The target was a DUF4286 domain-containing protein from Dysgonomonas.

Target sequence: MIIFNTTFHVEDEVCNDYIRFIKDVYIIKATSSGFLHEPRFARIHAQHEESGTSYSLQFKVKNVDTLNHWYAIEGEALQKELTSLFGNKALGFVTLLEEISL

Starting nanobody, numbered sequentially along the chain: DVQLVESGGGLVQPGGSLRLSCAASGFTDSTRTMGWFRQAPGKEREFIGAIDVGGGHPFYAVSVKGRFTISRDNSKNTLYLQMNSLRPEDTAVYYCAAGTLAFAYKAEDYDYWGQGTLVTVSS

Predicted complex (target, then binder):
């Protein structure tokens, strides 16, 4: 199982709108096809941030091939919607994690 | 066909910064990703990070997270690698690559490669 993590740095002026969009729109659309599941959305506790707030948004996905399929059919459009609303005020970067069984 | 040309390599002191550029041309509708790799002498090519050419978020290897930043100039079809806090172990030939998968981190997933630009980090 792969964890699809995106870390966003969000400027203060758009934080509330960003959180509402993630909760009310992004997560619902991203999980609608069933390829991505188990969403987790959290604020990152940072000791060295000078301005803005960082957030982690995660989904589980079977493997990287499934993630690429989801991105091609739905994910790219969802990413463009986020960029259209927030531009450079909500910049993200992706990290893929391999889940280790406990 | 896709052509990739790296520039901006050179000699830099430890702790310094350097910005690499990759000029790209000939993209097709199937071109999804541009990425950076590096190869130190005697080692295999190491993934650094990539970005979707449609404006997606960059994707980084853990080893360079926080020190390197990937960005793209929409108007010039140019990929950048901003390298900060450089260390001697960052010495390598840096390669730009392009492929058809949005989330590609293995060298075999990339179809097109530049010739590379040498970065040397030394006192």
């Amino acid at each position: 199982m792969i964890i699809f993590n995106t870390t966003f740095h969000v400027e203060d002026e758009v934080c509330n709108d960003y959180i509402r969009f993630i909760k009310d729109v992004y997560i619902i659309k991203a999980t609608s096809s069933g390829f991505l599941h188990e969403p987790r959305f959290a604020r990152i506790h940072a000791q060295h941030e000078e301005s803005g707030t960082s957030y982690s948004l995660q989904f589980k996905v079977k493997n990287v091939d499934t993630l690429n399929h989801w991105y091609a059919i739905e994910g790219e459009a969802l990413q463009k919607e986020l960029t259209s609303l927030f531009g450079n005020k909500a910049l993200g970067f992706v990290t893929l994690l391999e889940e280790i069984s406990l | 066909d896709v052509q990739l040309v790296e520039s901006g390599g050179g000699l830099v002191q430890p702790g310094g910064s350097l910005r690499l550029s990759c000029a790209a041309s000939g993209f097709t509708d199937s071109t999804r990703t541009m990425g950076w790799f590096r190869q130190a002498p005697g080692k295999e090519r190491e993934f650094i990070g990539a970005i979707d050419v449609g404006g997606g978020h960059p994707f980084y290897a853990v080893s360079v997270k926080g020190r390197f930043t990937i960005s793209r100039d929409n108007s010039k079809n140019t990929l950048y690698l901003q390298m900060n806090s450089l260390r001697p172990e960052d010495t390598a030939v840096y390669y730009c690559a392009a492929g058809t998968l949005a989330f590609a981190y293995k060298a075999e997933d990339y179809d097109y490669w530049g010739q590379g630009t040498l970065v040397t980090v030394s006192s």

All structures and binding outcomes described here came from computation, and none was measured.

## Candidate 1

Changing the binder's Ala102 to Pro, in CDR3, improved the modelled interface. Alanine had touched the target's Tyr71 and made a backbone hydrogen bond to its Asn68. Proline gave up that bond but packed against both residues, and its ring may also have steadied the loop. This design became the template, the basis for further edits and comparisons.

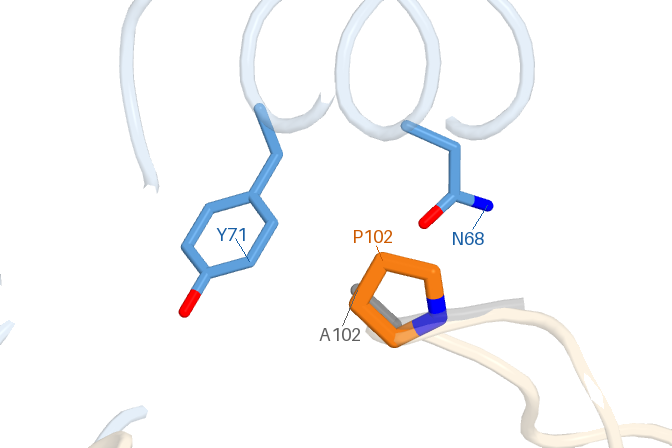
Ala102 to Pro beside target Asn68 and Tyr71, with the old side chain gray, the new one orange and target residues blue. In every panel, a dashed line is a polar contact in that particular model; the description keeps to bonds found in a majority of the models.

## Candidate 2

With Asp52 to Asn and Phe59 to Asp in CDR2, plus Leu101 to Asn in CDR3, the modelled interface deteriorated sharply. No reliable pose emerged. In the template, Asp52 hydrogen-bonded to target Tyr71, Leu101 grazed target Asn68, and Phe59 covered target Val94 and Leu96. Placing a charge against that hydrophobic pair was plausibly costly, although the edits were not separated.

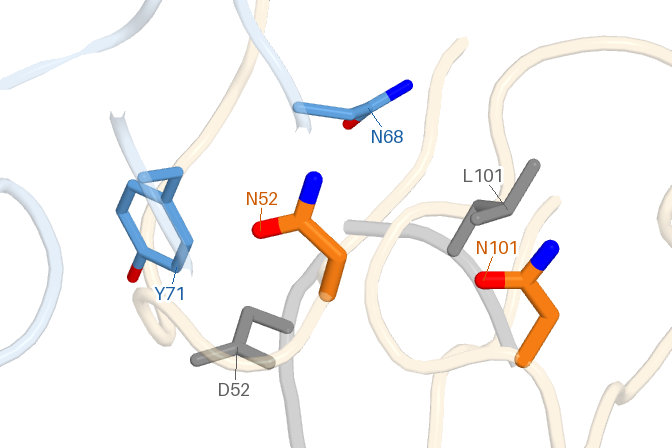
Asp52 to Asn and Leu101 to Asn, overlaid on the template's pose near target Asn68 and Tyr71.

## Candidate 3

Arg32 to Gly in CDR1 and Gly56 to Tyr in CDR2 caused a large deterioration of the modelled interface. The binder could not be placed with confidence. Glycine could not replace arginine's salt bridge to target Glu76, and tyrosine may have been too bulky where Gly56 had skimmed target Tyr71 and Gln79.

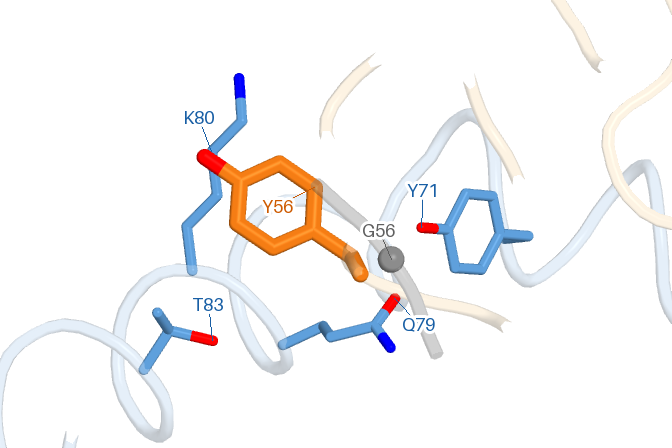
Gly56 to Tyr, overlaid on the template's pose near target Tyr71, Gln79, Lys80 and Thr83.

## Candidate 4

Phe59 to Tyr in CDR2 came with Tyr105 to Thr in CDR3, and the modelled interface improved. Tyr59 kept contact with target Val94 but not Leu96. Thr105 only brushed target Leu96, whereas tyrosine had rested on target Val64. The binder's Phe103 also left target Val94. These thinner contacts did not explain the gain. Both edits entered the template.

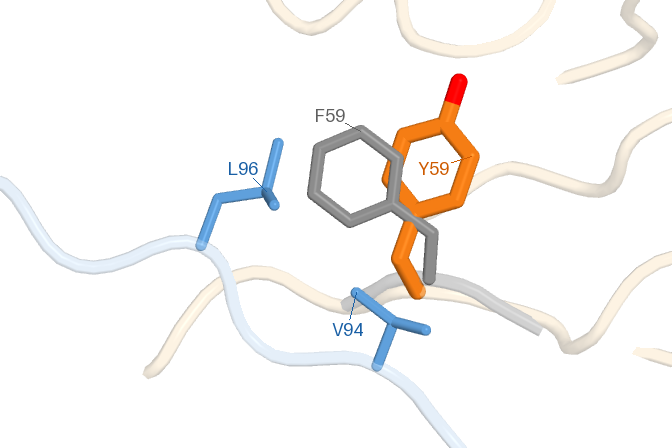
Phe59 to Tyr beside target Val94 and Leu96.

## Candidate 5

After two CDR2 edits, Gly55 to His and Pro58 to Val, the modelled interface deteriorated severely. There was no dependable pose to inspect. Gly55 had lightly touched target Gln79, while Pro58 had made a backbone-to-backbone hydrogen bond with target Val94, on a strand. Added bulk at 55 or the loss of proline's rigidity could have disturbed the loop.

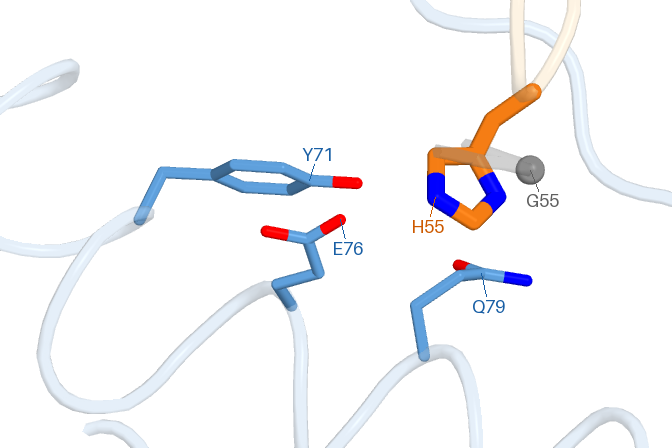
Gly55 to His with target Tyr71, Glu76 and Gln79.

## Candidate 6

The single edit Gly56 to Glu made the modelled interface deteriorate greatly. Glycine had lain just against target Tyr71 and Gln79. Glutamate found no lasting partner, although the binder's Val62 gained contact with target Thr95. The loop may have needed glycine's small size or backbone freedom, and the nearby target Glu76 may have repelled another acid.

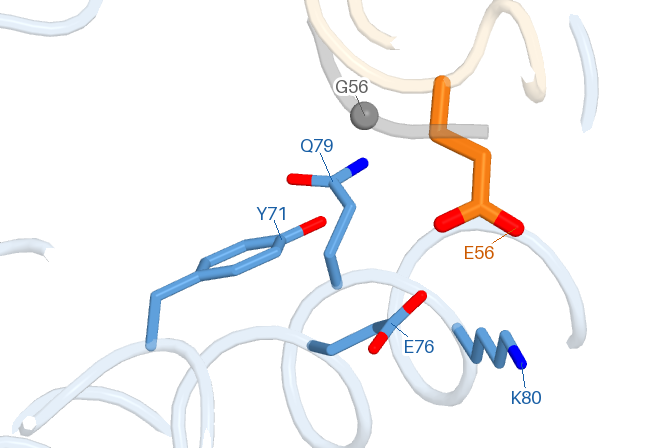
Gly56 to Glu with target Tyr71, Glu76, Gln79 and Lys80.

## Candidate 7

Gly55 to Ser, His57 to Leu and Tyr59 to Phe, all in CDR2, left the modelled interface about level. Ser55 added a hydrogen bond to target Tyr71 and settled against target Gln79. Leu57 lost histidine's hydrogen bonds to target Gln79 and Gly92, but packed against that glutamine and target Val94. Phe59 met the same valine, as tyrosine had. Gains and losses may have cancelled, and the template was kept.

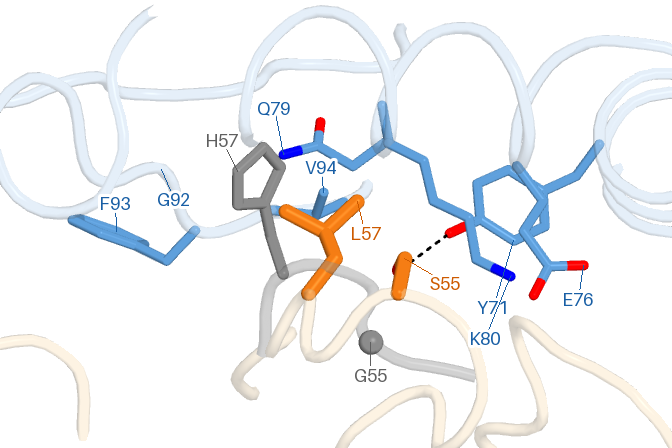
His57 to Leu and Gly55 to Ser near target Tyr71, Gln79, Gly92 and Val94.

## Candidate 8

Pairing His57 to Asn with Pro102 to Tyr led the modelled interface to deteriorate. Asn57 touched target Gly92 and Phe93 but lacked histidine's hydrogen bonds. Tyr102 lay across target Asn68, Tyr71 and Ala72 and hydrogen-bonded to target Glu76. Meanwhile, the binder's Arg32 lost its salt bridge to that glutamate, and its Phe103 lost both packing and a backbone bond with target Asn68. Those losses may have outweighed tyrosine's new contacts.

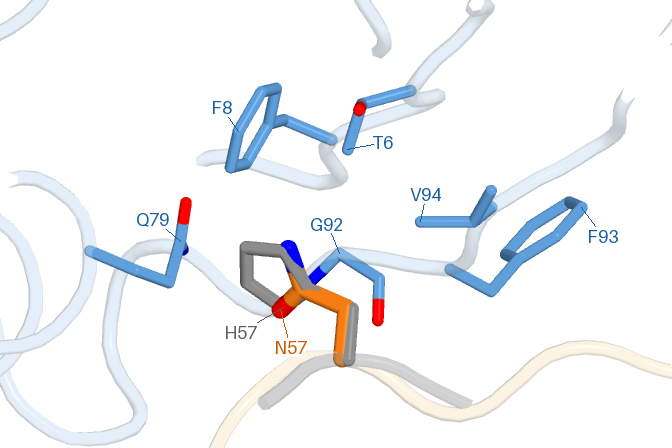
His57 to Asn near target Gln79, Gly92, Phe93 and Val94.

## Candidate 9

This candidate combined Asp52 to Asn, Gly55 to Ser and Thr105 to Tyr, and its modelled interface deteriorated. Asn52 removed a negative charge near target Glu76 and rested against target Tyr71, whose hydrogen bond passed from Asp52 to Ser55. Tyr105 made no consistent contact, where threonine had grazed target Leu96. The contacts offered no clear reason for the decline.

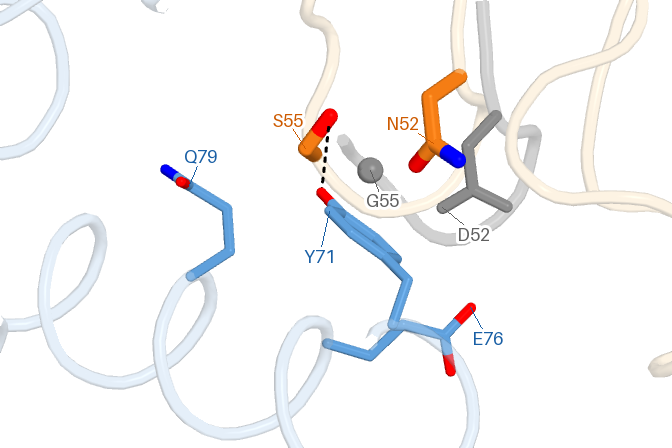
Asp52 to Asn and Gly55 to Ser with target Tyr71, Glu76 and Gln79.

## Candidate 10

Gly54 to Ile and Pro58 to Val, both in CDR2, brought a steep deterioration in the modelled interface. Like glycine, Ile54 scarcely reached target Glu76. Val58 kept the backbone bond to target Val94 and added contact with target Phe93, but the binder's neighbouring His57 stopped packing against target Gln79 and Gly92. Either edit may have shifted the loop.

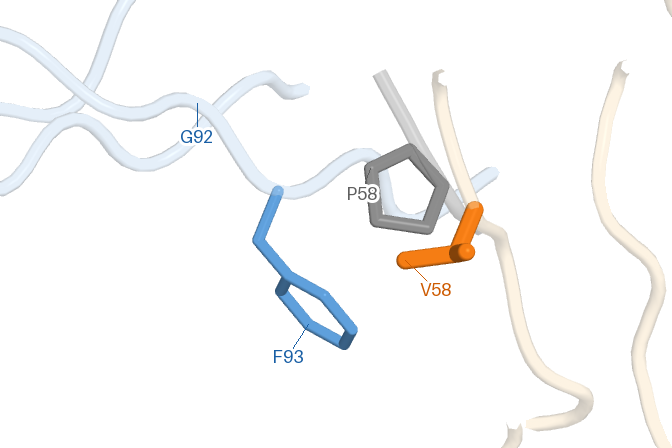
Pro58 to Val beside target Gly92 and Phe93.

## Candidate 11

With Gly55 to Asp and Tyr59 to Phe, the modelled interface deteriorated heavily. The pose was too uncertain to read. Phenylalanine at 59 had sat against target Val94 in candidate 7 without evident harm, so aspartate was the likelier cause. It replaced a glycine near target Gln79 with an acid that target Glu76 could repel.

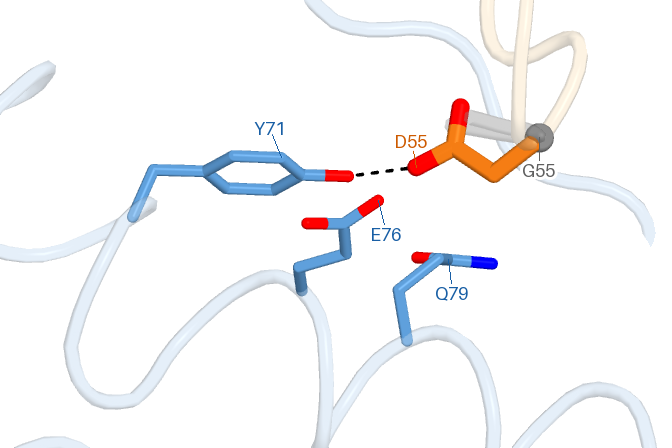
Gly55 to Asp with target Tyr71, Glu76 and Gln79.

## Candidate 12

Arg32 to Lys, Pro58 to Glu and Tyr59 to Phe together produced a major deterioration of the modelled interface. Despite its charge, Lys32 did not keep the salt bridge to target Glu76, perhaps lacking arginine's reach. Glu58 and Phe59 retained their contacts with target Val94, but the binder's Asp52 lost its bond to target Tyr71 and its His57 no longer packed against target Gln79. No single edit could be blamed.

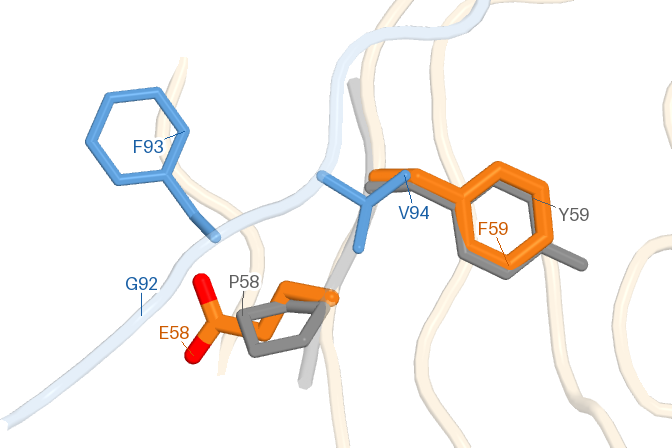
Pro58 to Glu and Tyr59 to Phe along target Gly92, Phe93 and Val94.

## Candidate 13

When Asp52 to Asn, Gly55 to Ser and His57 to Leu were combined, the modelled interface improved. Asn52 leaned on target Tyr71 without placing a like charge near target Glu76. Ser55 took over the hydrogen bond to that tyrosine and packed against it and target Gln79. Leu57 exchanged histidine's hydrogen bonds for a nonpolar fit against target Gln79, Gly92 and Val94. The binder's Pro58 and Phe103 also regained target Phe93 and Val94, respectively.

Candidates 7 and 9 had each included two of these edits without benefit. The three may therefore have worked together, although each of those candidates carried another edit too. All three passed into the template.

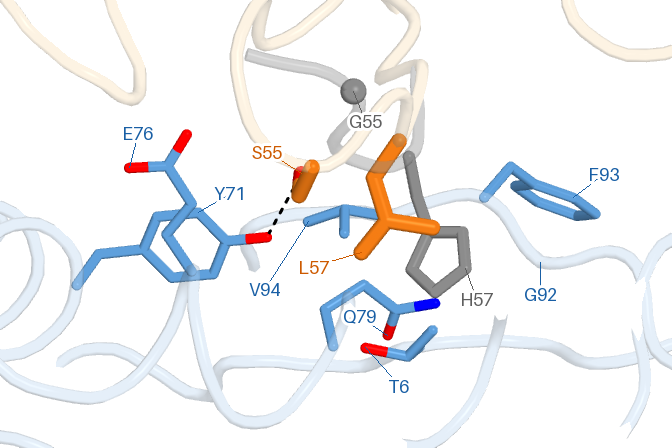
His57 to Leu and Gly55 to Ser among target Tyr71, Gln79, Gly92 and Val94.

## Candidate 14

Following Ser55 to Gly, Leu57 to Ile and Pro58 to Thr, the modelled interface deteriorated sharply. Gly55 lost the hydrogen bond to target Tyr71, though the binder's Asn52 formed one. Ile57 touched that tyrosine instead of target Gly92, and Thr58 kept its backbone bond but left target Phe93. As with earlier replacements of Pro58, a less well shaped loop was a possible cause.

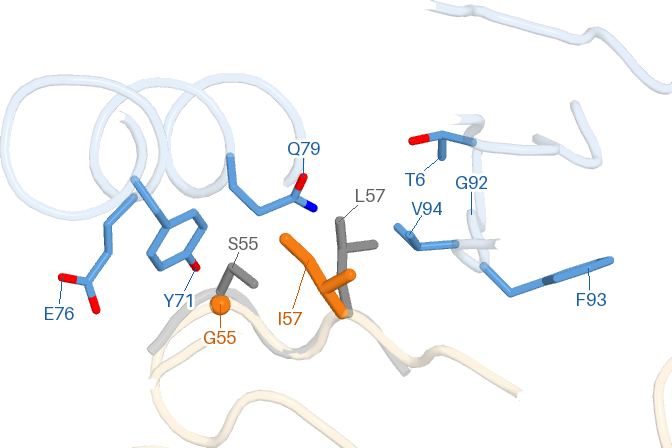
Leu57 to Ile and Ser55 to Gly near target Tyr71, Gln79, Gly92 and Val94.

## Candidate 15

Three adjacent CDR3 edits, Leu101 to Tyr, Pro102 to Met and Phe103 to Thr, made the modelled interface deteriorate drastically. No trustworthy pose remained. Pro102 had rested on target Asn68 and Tyr71, and Phe103 had nestled among target Phe4, Leu67, Tyr71 and Val94. Small, polar threonine probably could not fill that hydrophobic site, though it was not tested alone.

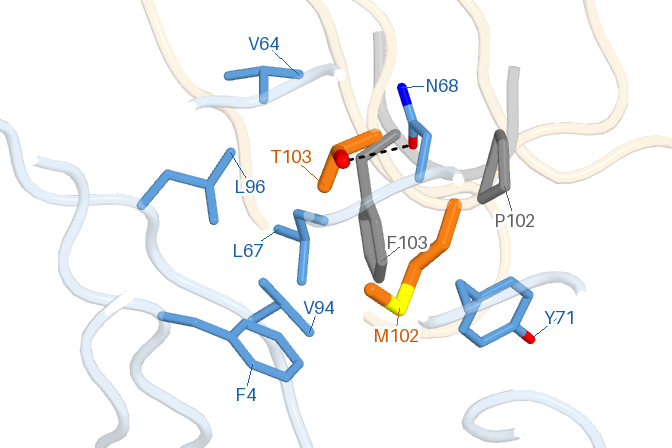
Phe103 to Thr and Pro102 to Met near target Phe4, Leu67, Asn68, Tyr71 and Val94.

## Candidate 16

Ser55 to Leu and Leu101 to Tyr resulted in a large deterioration of the modelled interface. Leu55 contacted target Glu76, Gln79 and Lys80 but could not replace serine's bond to target Tyr71. Tyr101, like leucine, merely grazed target Asn68. The binder's Leu57 lost target Gln79 and Gly92, and its Phe103 lost target Phe4, suggesting that added bulk had unseated both loops.

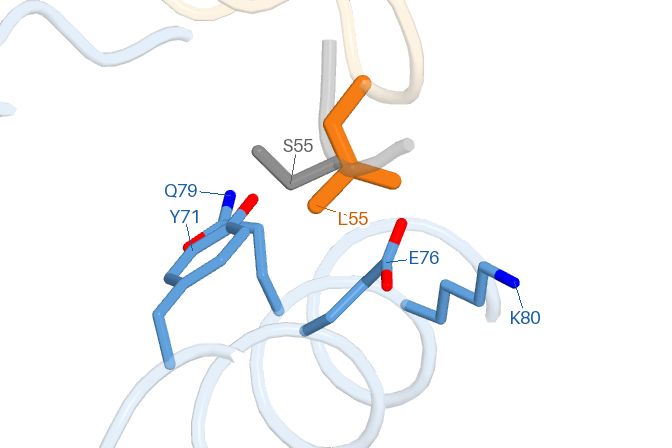
Ser55 to Leu with target Tyr71, Glu76, Gln79 and Lys80.

## Candidate 17

The edits were Gly54 to Lys, Ser55 to His and Leu101 to Tyr, and the modelled interface deteriorated. Lys54 lay against target Glu76 without forming a salt bridge. His55 preserved the hydrogen bond to target Tyr71, but the binder's Asn52 lost contact with that ring. Tyr101 again hardly reached target Asn68. Crowding beside the target's helix was possible, but the contacts did not settle the cause.

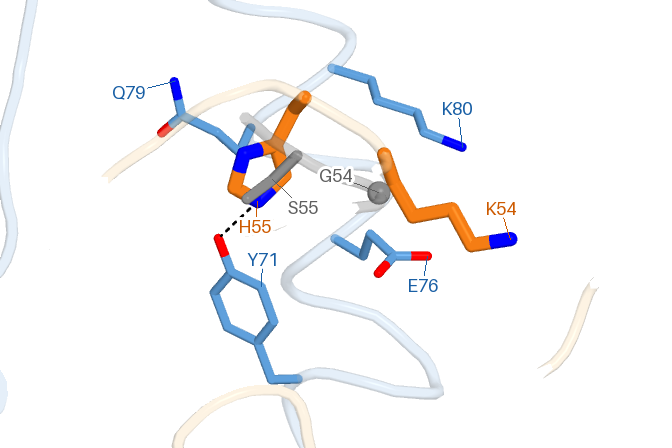
Ser55 to His and Gly54 to Lys with target Tyr71, Glu76, Gln79 and Lys80.

## Candidate 18

With Tyr59 to Met and Pro102 to His, the modelled interface was essentially unchanged. Met59 reached target Leu96 as well as Val94. His102 kept contact with target Tyr71, added target Ala72, and replaced proline's packing against target Asn68 with a backbone hydrogen bond. Both positions seemed to allow other side chains that preserved packing, but neither edit was carried forward.

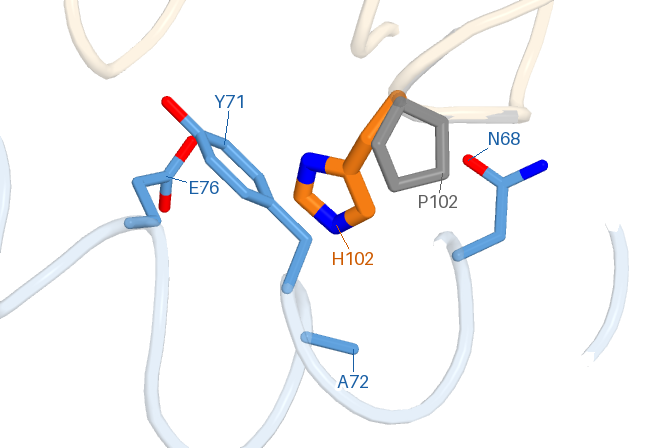
Pro102 to His with target Asn68, Tyr71, Ala72 and Glu76.

## The resulting design

Candidate 13 was the best overall. Its modelled interface was greatly improved over the start and was predicted with moderate confidence. It carried Asp52 to Asn, Gly55 to Ser, His57 to Leu, Phe59 to Tyr, Ala102 to Pro and Tyr105 to Thr.

Final sequence: DVQLVESGGGLVQPGGSLRLSCAASGFTDSTRTMGWFRQAPGKEREFIGAINVGSGLPYYAVSVKGRFTISRDNSKNTLYLQMNSLRPEDTAVYYCAAGTLPFATKAEDYDYWGQGTLVTVSS

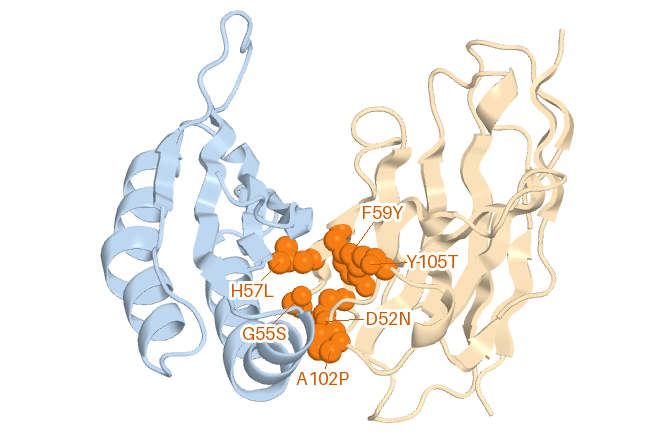
The final complex, with the target pale blue, the binder pale orange and side chains that differ from the start as orange spheres.

## What the target asked of a binder

Against the target's helical face, the predictions favored Arg32 for a salt bridge to target Glu76, and Pro102 against target Asn68 and Tyr71. They favored neutral Asn52 and small, hydrogen-bonding Ser55 beside that tyrosine when accompanied by hydrophobic Leu57. The binder's aromatic Phe103 bridged hydrophobic residues of helix and strands.

Along the target's strand, the predictions favored Pro58, with its backbone bonded to target Val94, and an aromatic residue or methionine at binder position 59. The framework's Tyr60 and Lys65 joined Pro58 against target Phe93.

The predictions disfavored replacing the binder's Gly54, Gly56, Arg32, Pro58, Leu101 or Phe103, adding bulk at its position 55, and introducing acids into CDR2. Among these, only Gly56 to Glu was tested alone, so the other cautions were inferred from combined edits.